# Designing a minibinder for a β-strand edge of LptC

An exposed β-strand poses a mixed chemical problem: its backbone offers hydrogen bonds, while its side chains put greasy and charged groups close together. A binder has to accommodate all of these at once. The target here was LptC, the LPS export ABC transporter periplasmic protein, from an unclassified Bacteroidota. Every structure and binding effect below came from computation, and none was measured.

Target sequence: MISFCFSCENEIEKVNFFSNEIVLPDQSATDIELLYSENAVVQLKLMAPVLEHYKDEEEPYILFPKGVHVYFFNSMKEIESELQANYAKYYESKKLWEARNDVRTLNENCDLLNTELLFWDEKKELIYSDKFVKITTAEEVLYGDGFESNQNFTKYQIKKLKGIVSLKDE

Starting binder sequence: QERKPLYNRGLIILFNFKKGDKDNYYNILLIFLSLVYGDDDLAKEMVDLVKEKLKGKDDVSYEEQEEIQIEVMEEVDKQ

Computed backbone of the complex, before any changes:
């Protein structure tokens, strides 16, 4: 009874408060697996607990608010590299992927990249960051600011190398 | 002996039928197919075929969903 007296105005204020920080999706799905192929060859498999689509009239986008795990395949249908992040966003008009929050990539040589922000530009076939990156190989740890790579993380460069730590003892 | 038909650009989206809303899934599939093929009419035709093949089913494994979507691609490729 008493909660009804406080009801509409307080609930409206709560909704307005949250709506300033949360945009509701037009579509959503759970436990998504996406398989994309070109020339009849699977190029990637994306797995996500949650997918949300926002059809905003000027800048439509897709969110993966609970993260993604992506497998990239070579022409022999073997996993060539992987990417994980706790958050991802796909900008439909730009064909640009953005990964954030504990971003990890692993290539076929077991080189592990760690960063907090990574972009994948589909048109340029370029993966890049302007943030701090750490790359762990079998023999060393490299770290610095800025990163560029091809899609399978086999040819990469740290833009401003800040340090190298050897993992091998003699 | 018999090869599976090849499709030049293919997209398959699998979802959990037990937890998901089919209408949301079909709309998401439509959006992605439109992005991949750049042809809204084609994407709608493909989604309509997927809907028809899934009609009346409540619990469809990822494997069956994948098979259905491959069938749709093959049917569209014949056109």
């Amino acid at each position: 009874m008493i909660s009804f007296c406080f009801s509409c105005e307080n609930e409206i204020e709560k909704v307005n408060f949250f709506s300033n920080e949360i945009v509701l999706p037009d579509q959503s799905a759970t436990d998504i697996e996406l398989l994309y192929s070109e020339n009849a060859v699977v190029q990637l498999k994306l797995m996500a607990p949650v997918l949300e689509h926002y059809k905003d009239e000027e800048e439509p986008y897709i969110l993966f608010p609970k993260g993604v795990h992506v497998y990239f395949f070579n022409s022999m249908k073997e996993i060539e590299s992987e990417l994980q992040a706790n958050y991802a966003k796909y900008y439909e008009s730009k064909k640009l992927w953005e990964a954030r929050n504990d971003v990890r990539t692993l290539n076929e040589n077991c080189d592990l990249l760690n960063t907090e922000l990574l972009f994948w530009d589909e048109k340029k076939e370029l993966i890049y960051s302007d943030k701090f990156v750490k790359i762990t190989t079998a023999e060393e740890v490299l770290y610095g600011d800025g990163f560029e790579s091809n899609q399978n993380f086999t040819k990469y460069q740290i833009k401003k190398l800040k340090g190298i730590v050897s993992l091998k003892d003699e | 002996q018999e090869r599976k038909p090849l499709y030049n650009r293919g997209l398959i989206i699998l979802f959990n039928f037990k937890k998901g809303d089919k209408d949301n899934y079909y709309n998401i599939l439509l959006i992605f197919l439109s992005l991949v093929y750049g042809d809204d009419d084609l994407a709608k035709e493909m989604v309509d075929l997927v809907k028809e093949k899934l009609k009346g089913k409540d619990d469809v494994s990822y494997e069956e969903q994948e098979e259905i979507q491959i069938e749709v691609m093959e049917e569209v490729d014949k056109q």

In the starting model, the 79-residue binder paired its strand with the target stretch from Glu33 to Ser37. Its first helix lay against target residues including Leu34, Leu51, His53 and Ile62, and its third helix reached target Asp31 and Glu33. All mutations were in the binder, and each variant was built on and compared with the current lead.

## Variant 1

Asn8→Glu + Leu14→Lys + Tyr62→Lys scored above the starting design and became the current lead. Binder Leu14, on the strand, and Tyr62, on the third helix, had both rested against target Glu33. The two lysines formed salt bridges with it and preserved the existing hydrogen bonds, while loop position 8 kept its backbone bond to target Asn39. Charge pairing was the likely benefit, though no mutation was tested alone.

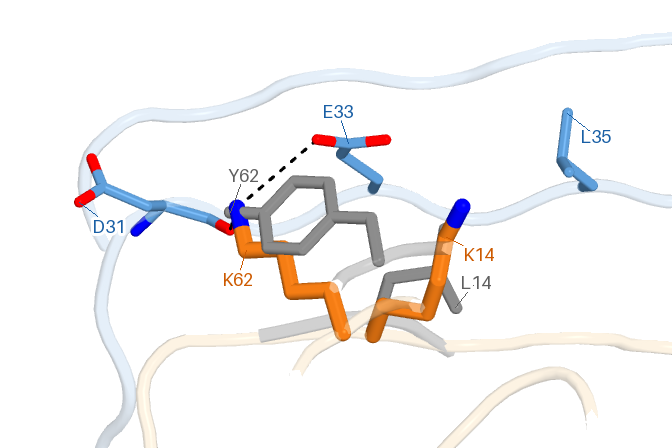
Leu14→Lys and Tyr62→Lys near target Asp31, Glu33 and Leu35, with old side chains gray, new ones orange and target residues blue. The close-ups each come from a single predicted structure, whose polar contacts are dashed; the discussion ignores those that don't recur across predictions.

## Variant 2

Glu8→Met + Lys14→Glu ranked far lower than the current lead. Binder Met8 added a contact with target Asn39. Glu14 stayed paired through its backbone but lost the salt bridge to target Glu33, leaning on target Leu35 instead. Placing one carboxylate near another was probably costly.

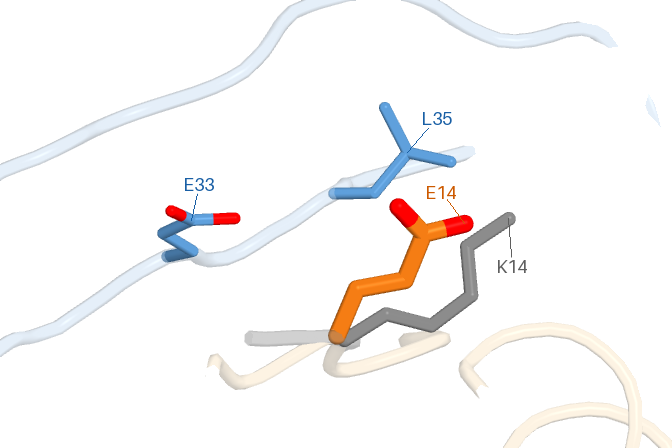
Lys14→Glu beside target Glu33 and Leu35, with the old binder superimposed on the new pose.

## Variant 3

Phe32→Tyr was expected to reduce affinity sharply and was dropped. Both rings sat on the first helix against target Leu34, Leu51 and Ile62, so the contacts alone did not explain it. Presumably the added hydroxyl gave up water in this nonpolar patch without finding a replacement partner.

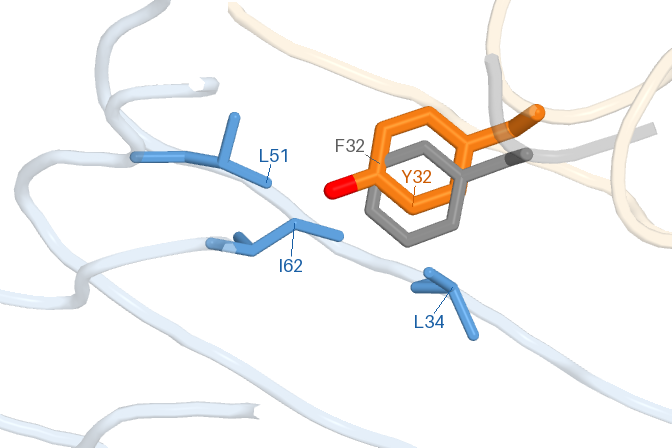
Phe32→Tyr among target Leu34, Leu51 and Ile62.

## Variant 4

Leu35→Phe + Val36→Leu + Lys62→Leu scored below the current lead. On the first helix, binder Phe35 stayed on target Tyr90 and traded Glu92 for Trp97 and Glu122, while binder Leu36 still met target Tyr36. Binder Leu62 lost both the salt bridge to target Glu33 and the hydrogen bond to the Asp31 backbone, which may have outweighed any new packing.

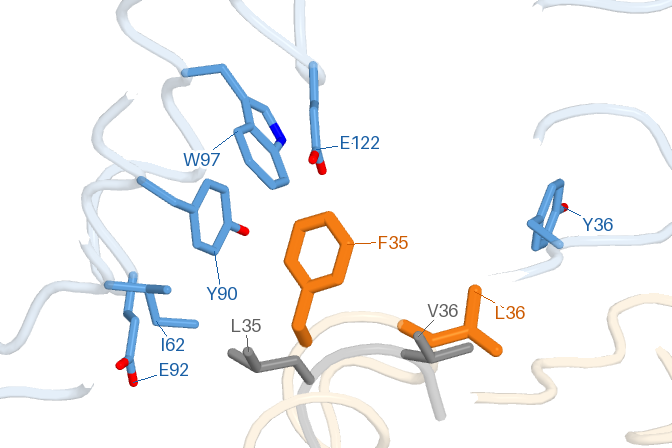
Leu35→Phe and Val36→Leu with target Tyr36, Tyr90, Glu92, Trp97 and Glu122.

## Variant 5

Ile28→Tyr + Lys62→His was expected to hurt considerably and was not kept. Binder Ile28, in the first helix, had rested on target Gln27 and Ala29. Tyrosine reached farther, adding hydrogen bonds to the backbone of target Gln27, Ser28 and Leu51. However, the shorter, mostly neutral His62 only grazed target Asp31 and Glu33. The extra contacts evidently did not rescue the pair.

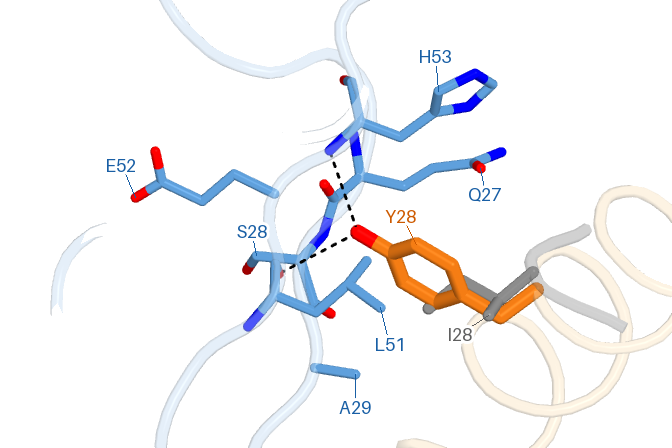
Ile28→Tyr near target Gln27, Ser28, Ala29, Leu51 and His53.

## Variant 6

Glu8→Asn + Asn16→Ser + Asn24→Lys ranked level with the current lead, which stayed. Binder position 8 kept its backbone bond, and loop residue Ser16 reproduced asparagine's hydrogen bonds to target Thr30 and Asp31. Lys24, in the first helix, lost a bond to the target Ser28 backbone, suggesting that this bond was dispensable.

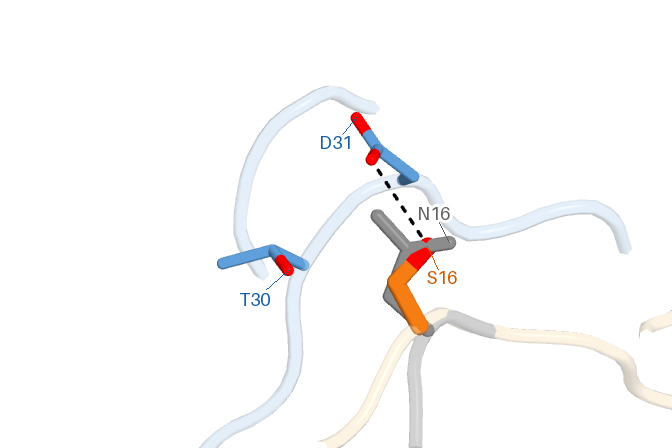
Asn16→Ser beside target Thr30 and Asp31.

## Variant 7

Phe15→Met + Asn24→Arg made no appreciable difference to the ranking and was not adopted. In the loop after the binder strand, methionine covered target Ala29 and Ile32 as phenylalanine had, so a ring seemed unnecessary. Binder Arg24 maintained the hydrogen bond to the target Ser28 backbone.

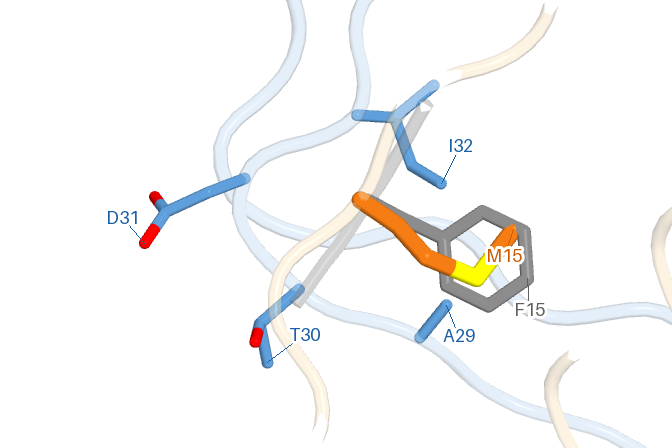
Phe15→Met near target Ala29 and Ile32.

## Variant 8

Gly10→Asn + Lys14→Phe scored far below the current lead. Binder Asn10 retained its strand pairing with target Ser37. Phe14 lay across target Glu33 and Leu35 but could not form a salt bridge, and binder Asn16 and Lys62 each lost a hydrogen bond. A ring was probably a poor substitute for the charge, although Asn10 may have contributed.

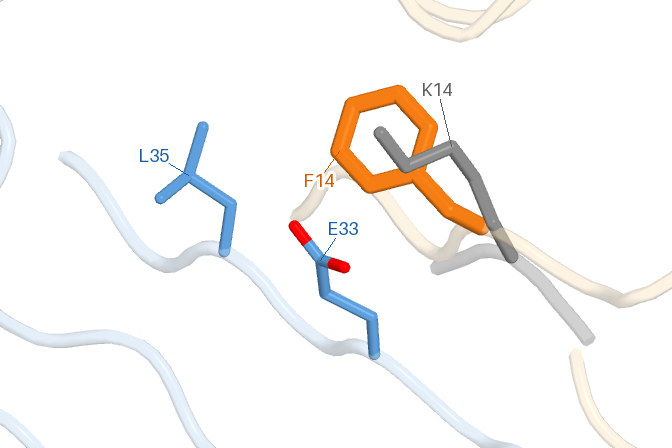
Lys14→Phe against target Glu33 and Leu35.

## Variant 9

Phe15→Met + Val36→Tyr was expected to enhance affinity and became the current lead. Binder Met15 again covered target Ala29 and Ile32, and the new tyrosine replaced valine against the target's own Tyr36. Binder Asn16 also gained a hydrogen bond to target Thr30. Since Met15 had appeared in a neutral variant, the larger aromatic surface at 36 was a plausible but unproven source of the gain.

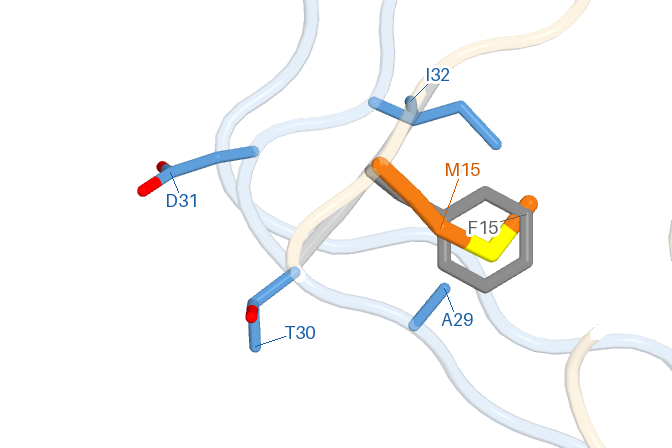
Phe15→Met with target Ala29, Thr30, Asp31 and Ile32.

## Variant 10

Lys14→Phe + Leu35→Met + Tyr36→Met ranked much lower and was discarded. This time binder Phe14 lost the backbone pairing with target Glu33 as well as the salt bridge. Binder Met35 shifted from target Glu92 to Tyr90, and Met36 still touched target Tyr36. Removing Lys14 was again the main suspect, though losing the ring at 36 could also have mattered.

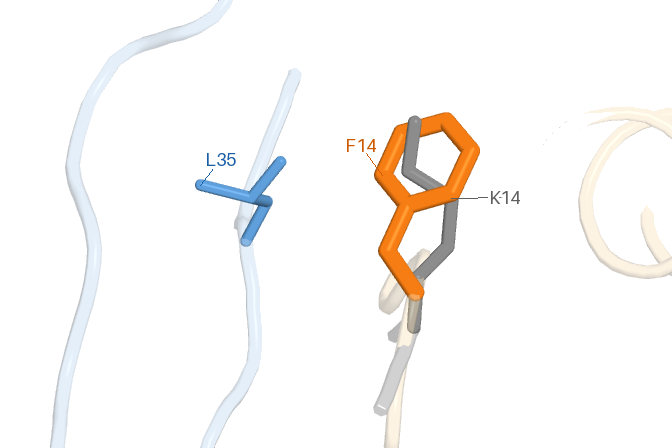
Lys14→Phe near target Leu35, with the old binder superimposed on the new pose.

## Variant 11

Arg9→Tyr + Asn16→Tyr + Glu66→Val was expected to reduce affinity substantially, so the current lead stood. Binder Arg9, on the strand, and Glu66, on the third helix, had only brushed the target, and their replacements made no lasting contact. Tyr16 still touched target Asp31 but lost its hydrogen bonds to Thr30 and Asp31. Given that serine had been tolerated, this loop may need a small polar residue.

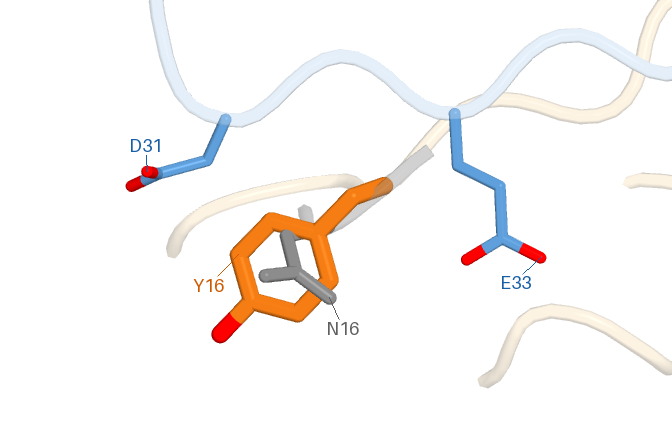
Asn16→Tyr near target Asp31 and Glu33, with the old binder superimposed on the new pose.

## Variant 12

Asn24→Asp + Ile28→Thr scored below the current lead. Binder Asp24 lost the hydrogen bond to target Ser28, and the smaller, more polar Thr28 lost isoleucine's hold on target Gln27 and Ala29. That bond had seemed expendable earlier, so lost packing was the likelier cause, possibly compounded by the new negative charge.

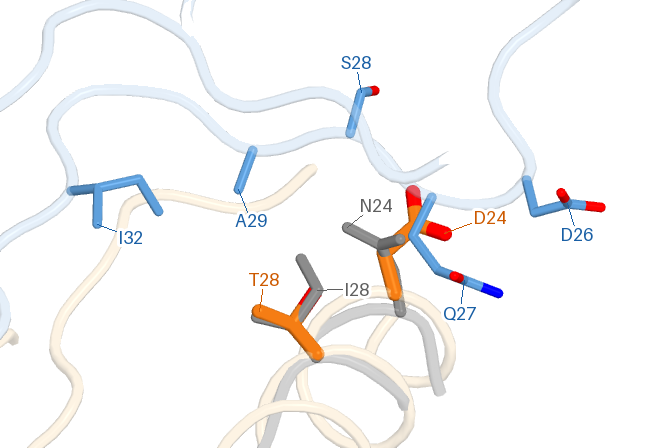
Asn24→Asp and Ile28→Thr near target Asp26, Gln27, Ser28, Ala29 and Ile32.

## Variant 13

Leu35→Asp was expected to help and became the current lead. The binder's leucine had leaned on target Glu92. Aspartate instead hydrogen-bonded to target Tyr90 and engaged Lys95 through a salt bridge and a backbone hydrogen bond. This single mutation earned the credit, apparently by supplying partners for polar groups that leucine could not satisfy.

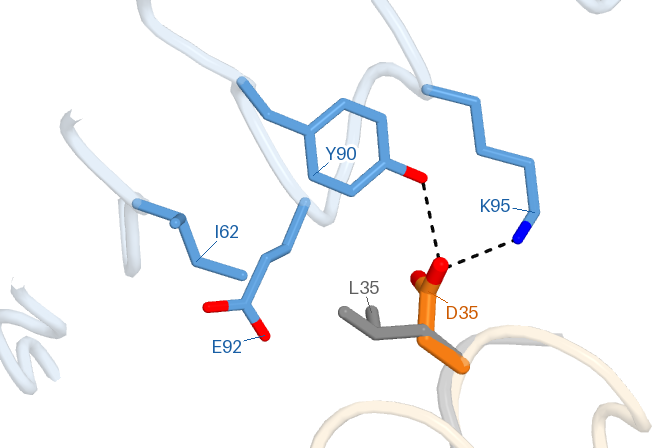
Leu35→Asp with target Tyr90, Glu92 and Lys95.

## Variant 14

Ile31→Met + Glu45→Tyr scored about even with the current lead and was set aside. In the first helix, binder Met31 kept isoleucine's contact with target His53 and extended to Ile62. Position 45, on the second helix, had no persistent target contact before or after.

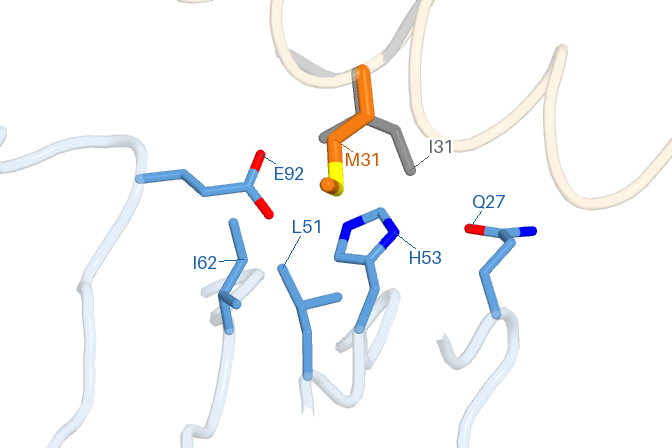
Ile31→Met near target His53 and Ile62.

## Variant 15

Glu8→Asp + Ile12→Leu + Ile31→Phe left the ranking essentially unchanged, and the current lead remained. Binder positions 8 and 12 preserved their backbone bonds, with Leu12 adding packing against target Leu35. Phe31 spread from target His53 onto Ile62, Tyr90 and Glu92. There seemed to be room for a ring, but no net reward.

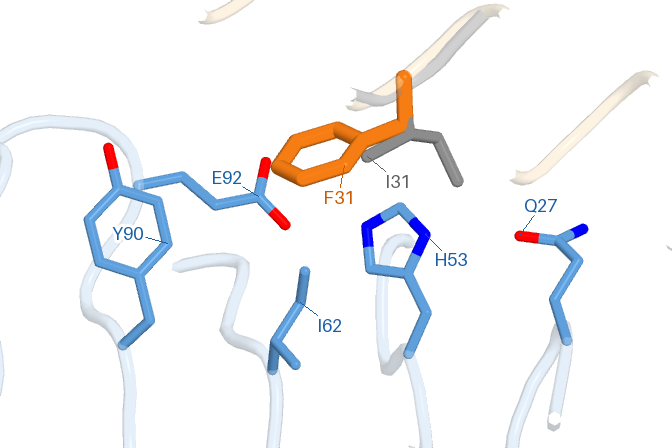
Ile31→Phe among target His53, Ile62, Tyr90 and Glu92.

## Variant 16

Leu6→Val + Ile31→Met ranked higher and became the current lead. Binder Met31 again added target Ile62 to its His53 contact. Loop position 6 stayed clear of the target with either side chain, but neighboring Tyr7 gained a backbone hydrogen bond to target Asn39. Valine may have adjusted the loop, although neither mutation was isolated.

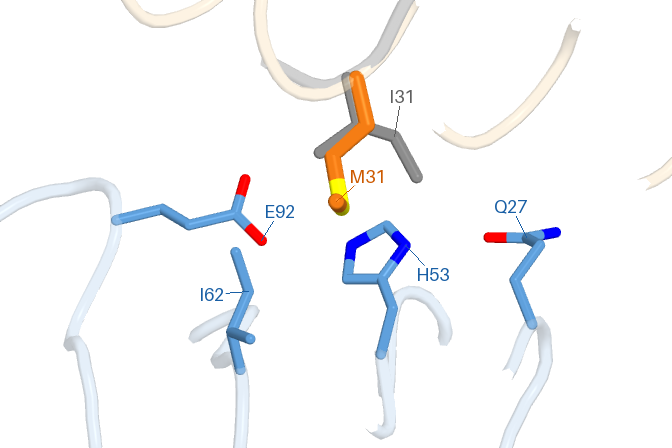
Ile31→Met with target Gln27, His53, Ile62 and Glu92.

## Variant 17

Val50→Ile was expected to leave affinity about the same and was not carried forward. This conservative change lay on the binder's second helix, where neither side chain engaged the target.

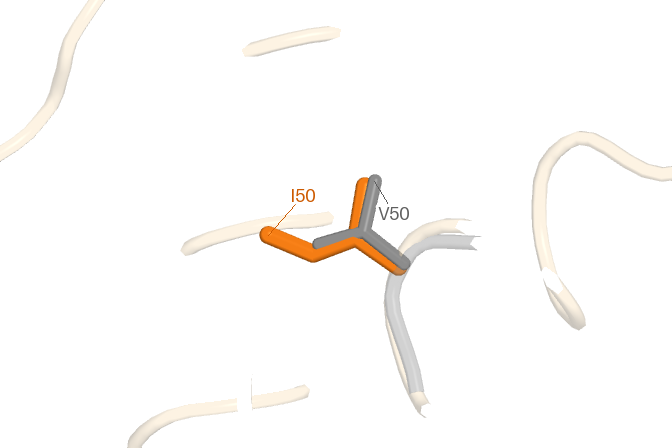
Val50→Ile, with no target residue close enough to be drawn.

## Variant 18

Arg9→Tyr + Ile28→Val scored well below the current lead. Binder Tyr9, like arginine, only skimmed the target near Ser37, and Tyr7 lost its bond to target Asn39. The shorter Val28 gave up firm packing on target Gln27 and Ala29. This echoed the threonine result, but Tyr9 had also appeared in another large drop, so either mutation could have been responsible.

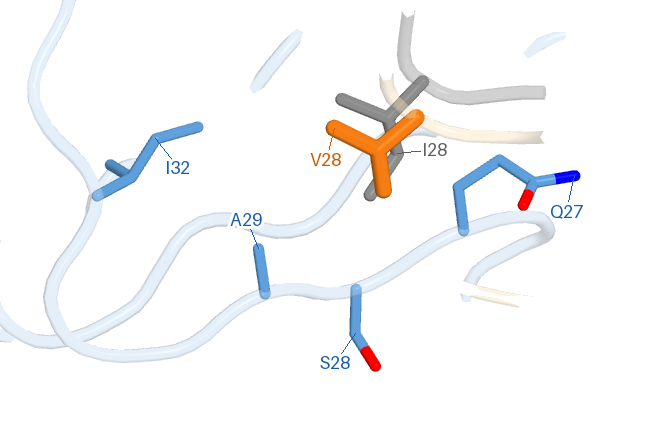
Ile28→Val near target Gln27, Ser28, Ala29 and Ile32.

## The final design and what this target wants

Variant 16 was the best overall, ranking far higher than the start with a confidently predicted interface. It carried Leu6→Val + Asn8→Glu + Leu14→Lys + Phe15→Met + Ile31→Met + Leu35→Asp + Val36→Tyr + Tyr62→Lys.

Final binder sequence: QERKPVYERGLIIKMNFKKGDKDNYYNILLMFLSDYYGDDDLAKEMVDLVKEKLKGKDDVSKEEQEEIQIEVMEEVDKQ

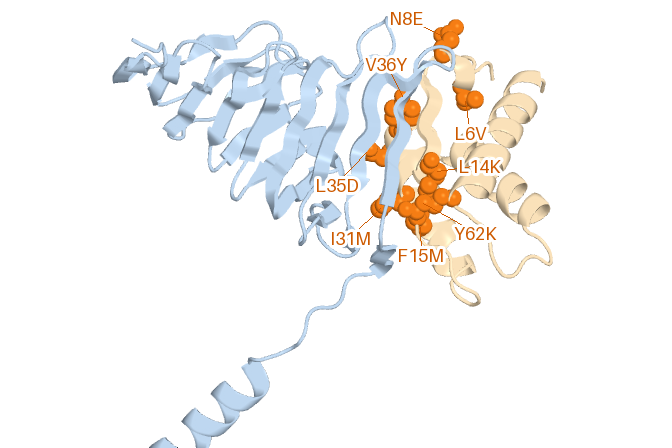
The whole final complex, with the target pale blue, the binder pale orange and side chains that differ from the start as orange spheres.

The predictions favored a paired strand, with binder positions 10, 12 and 14 bonded to the backbone of target Ser37, Leu35 and Glu33. Around it, they favored complementary charges: binder Lys14 and Lys62 at target Glu33, and binder Asp35 at target Lys95 and Tyr90, despite the nearby Glu92. A small polar residue at binder position 16 suited target Thr30 and Asp31.

For packing, the models preferred binder Phe32 on target Leu34, Leu51 and Ile62, and binder Ile28 on target Gln27 and Ala29. Binder Tyr36 against target Tyr36 and Met31 against target His53 and Ile62 belonged to improved variants, with less certain individual credit. Binder position 15 accepted methionine or phenylalanine.

The clearest thing to avoid was a hydroxyl on the ring at binder position 32. Variants that removed either lysine, replaced Ile28, or put tyrosine at 9 or 16 also ranked lower, though always with other mutations present.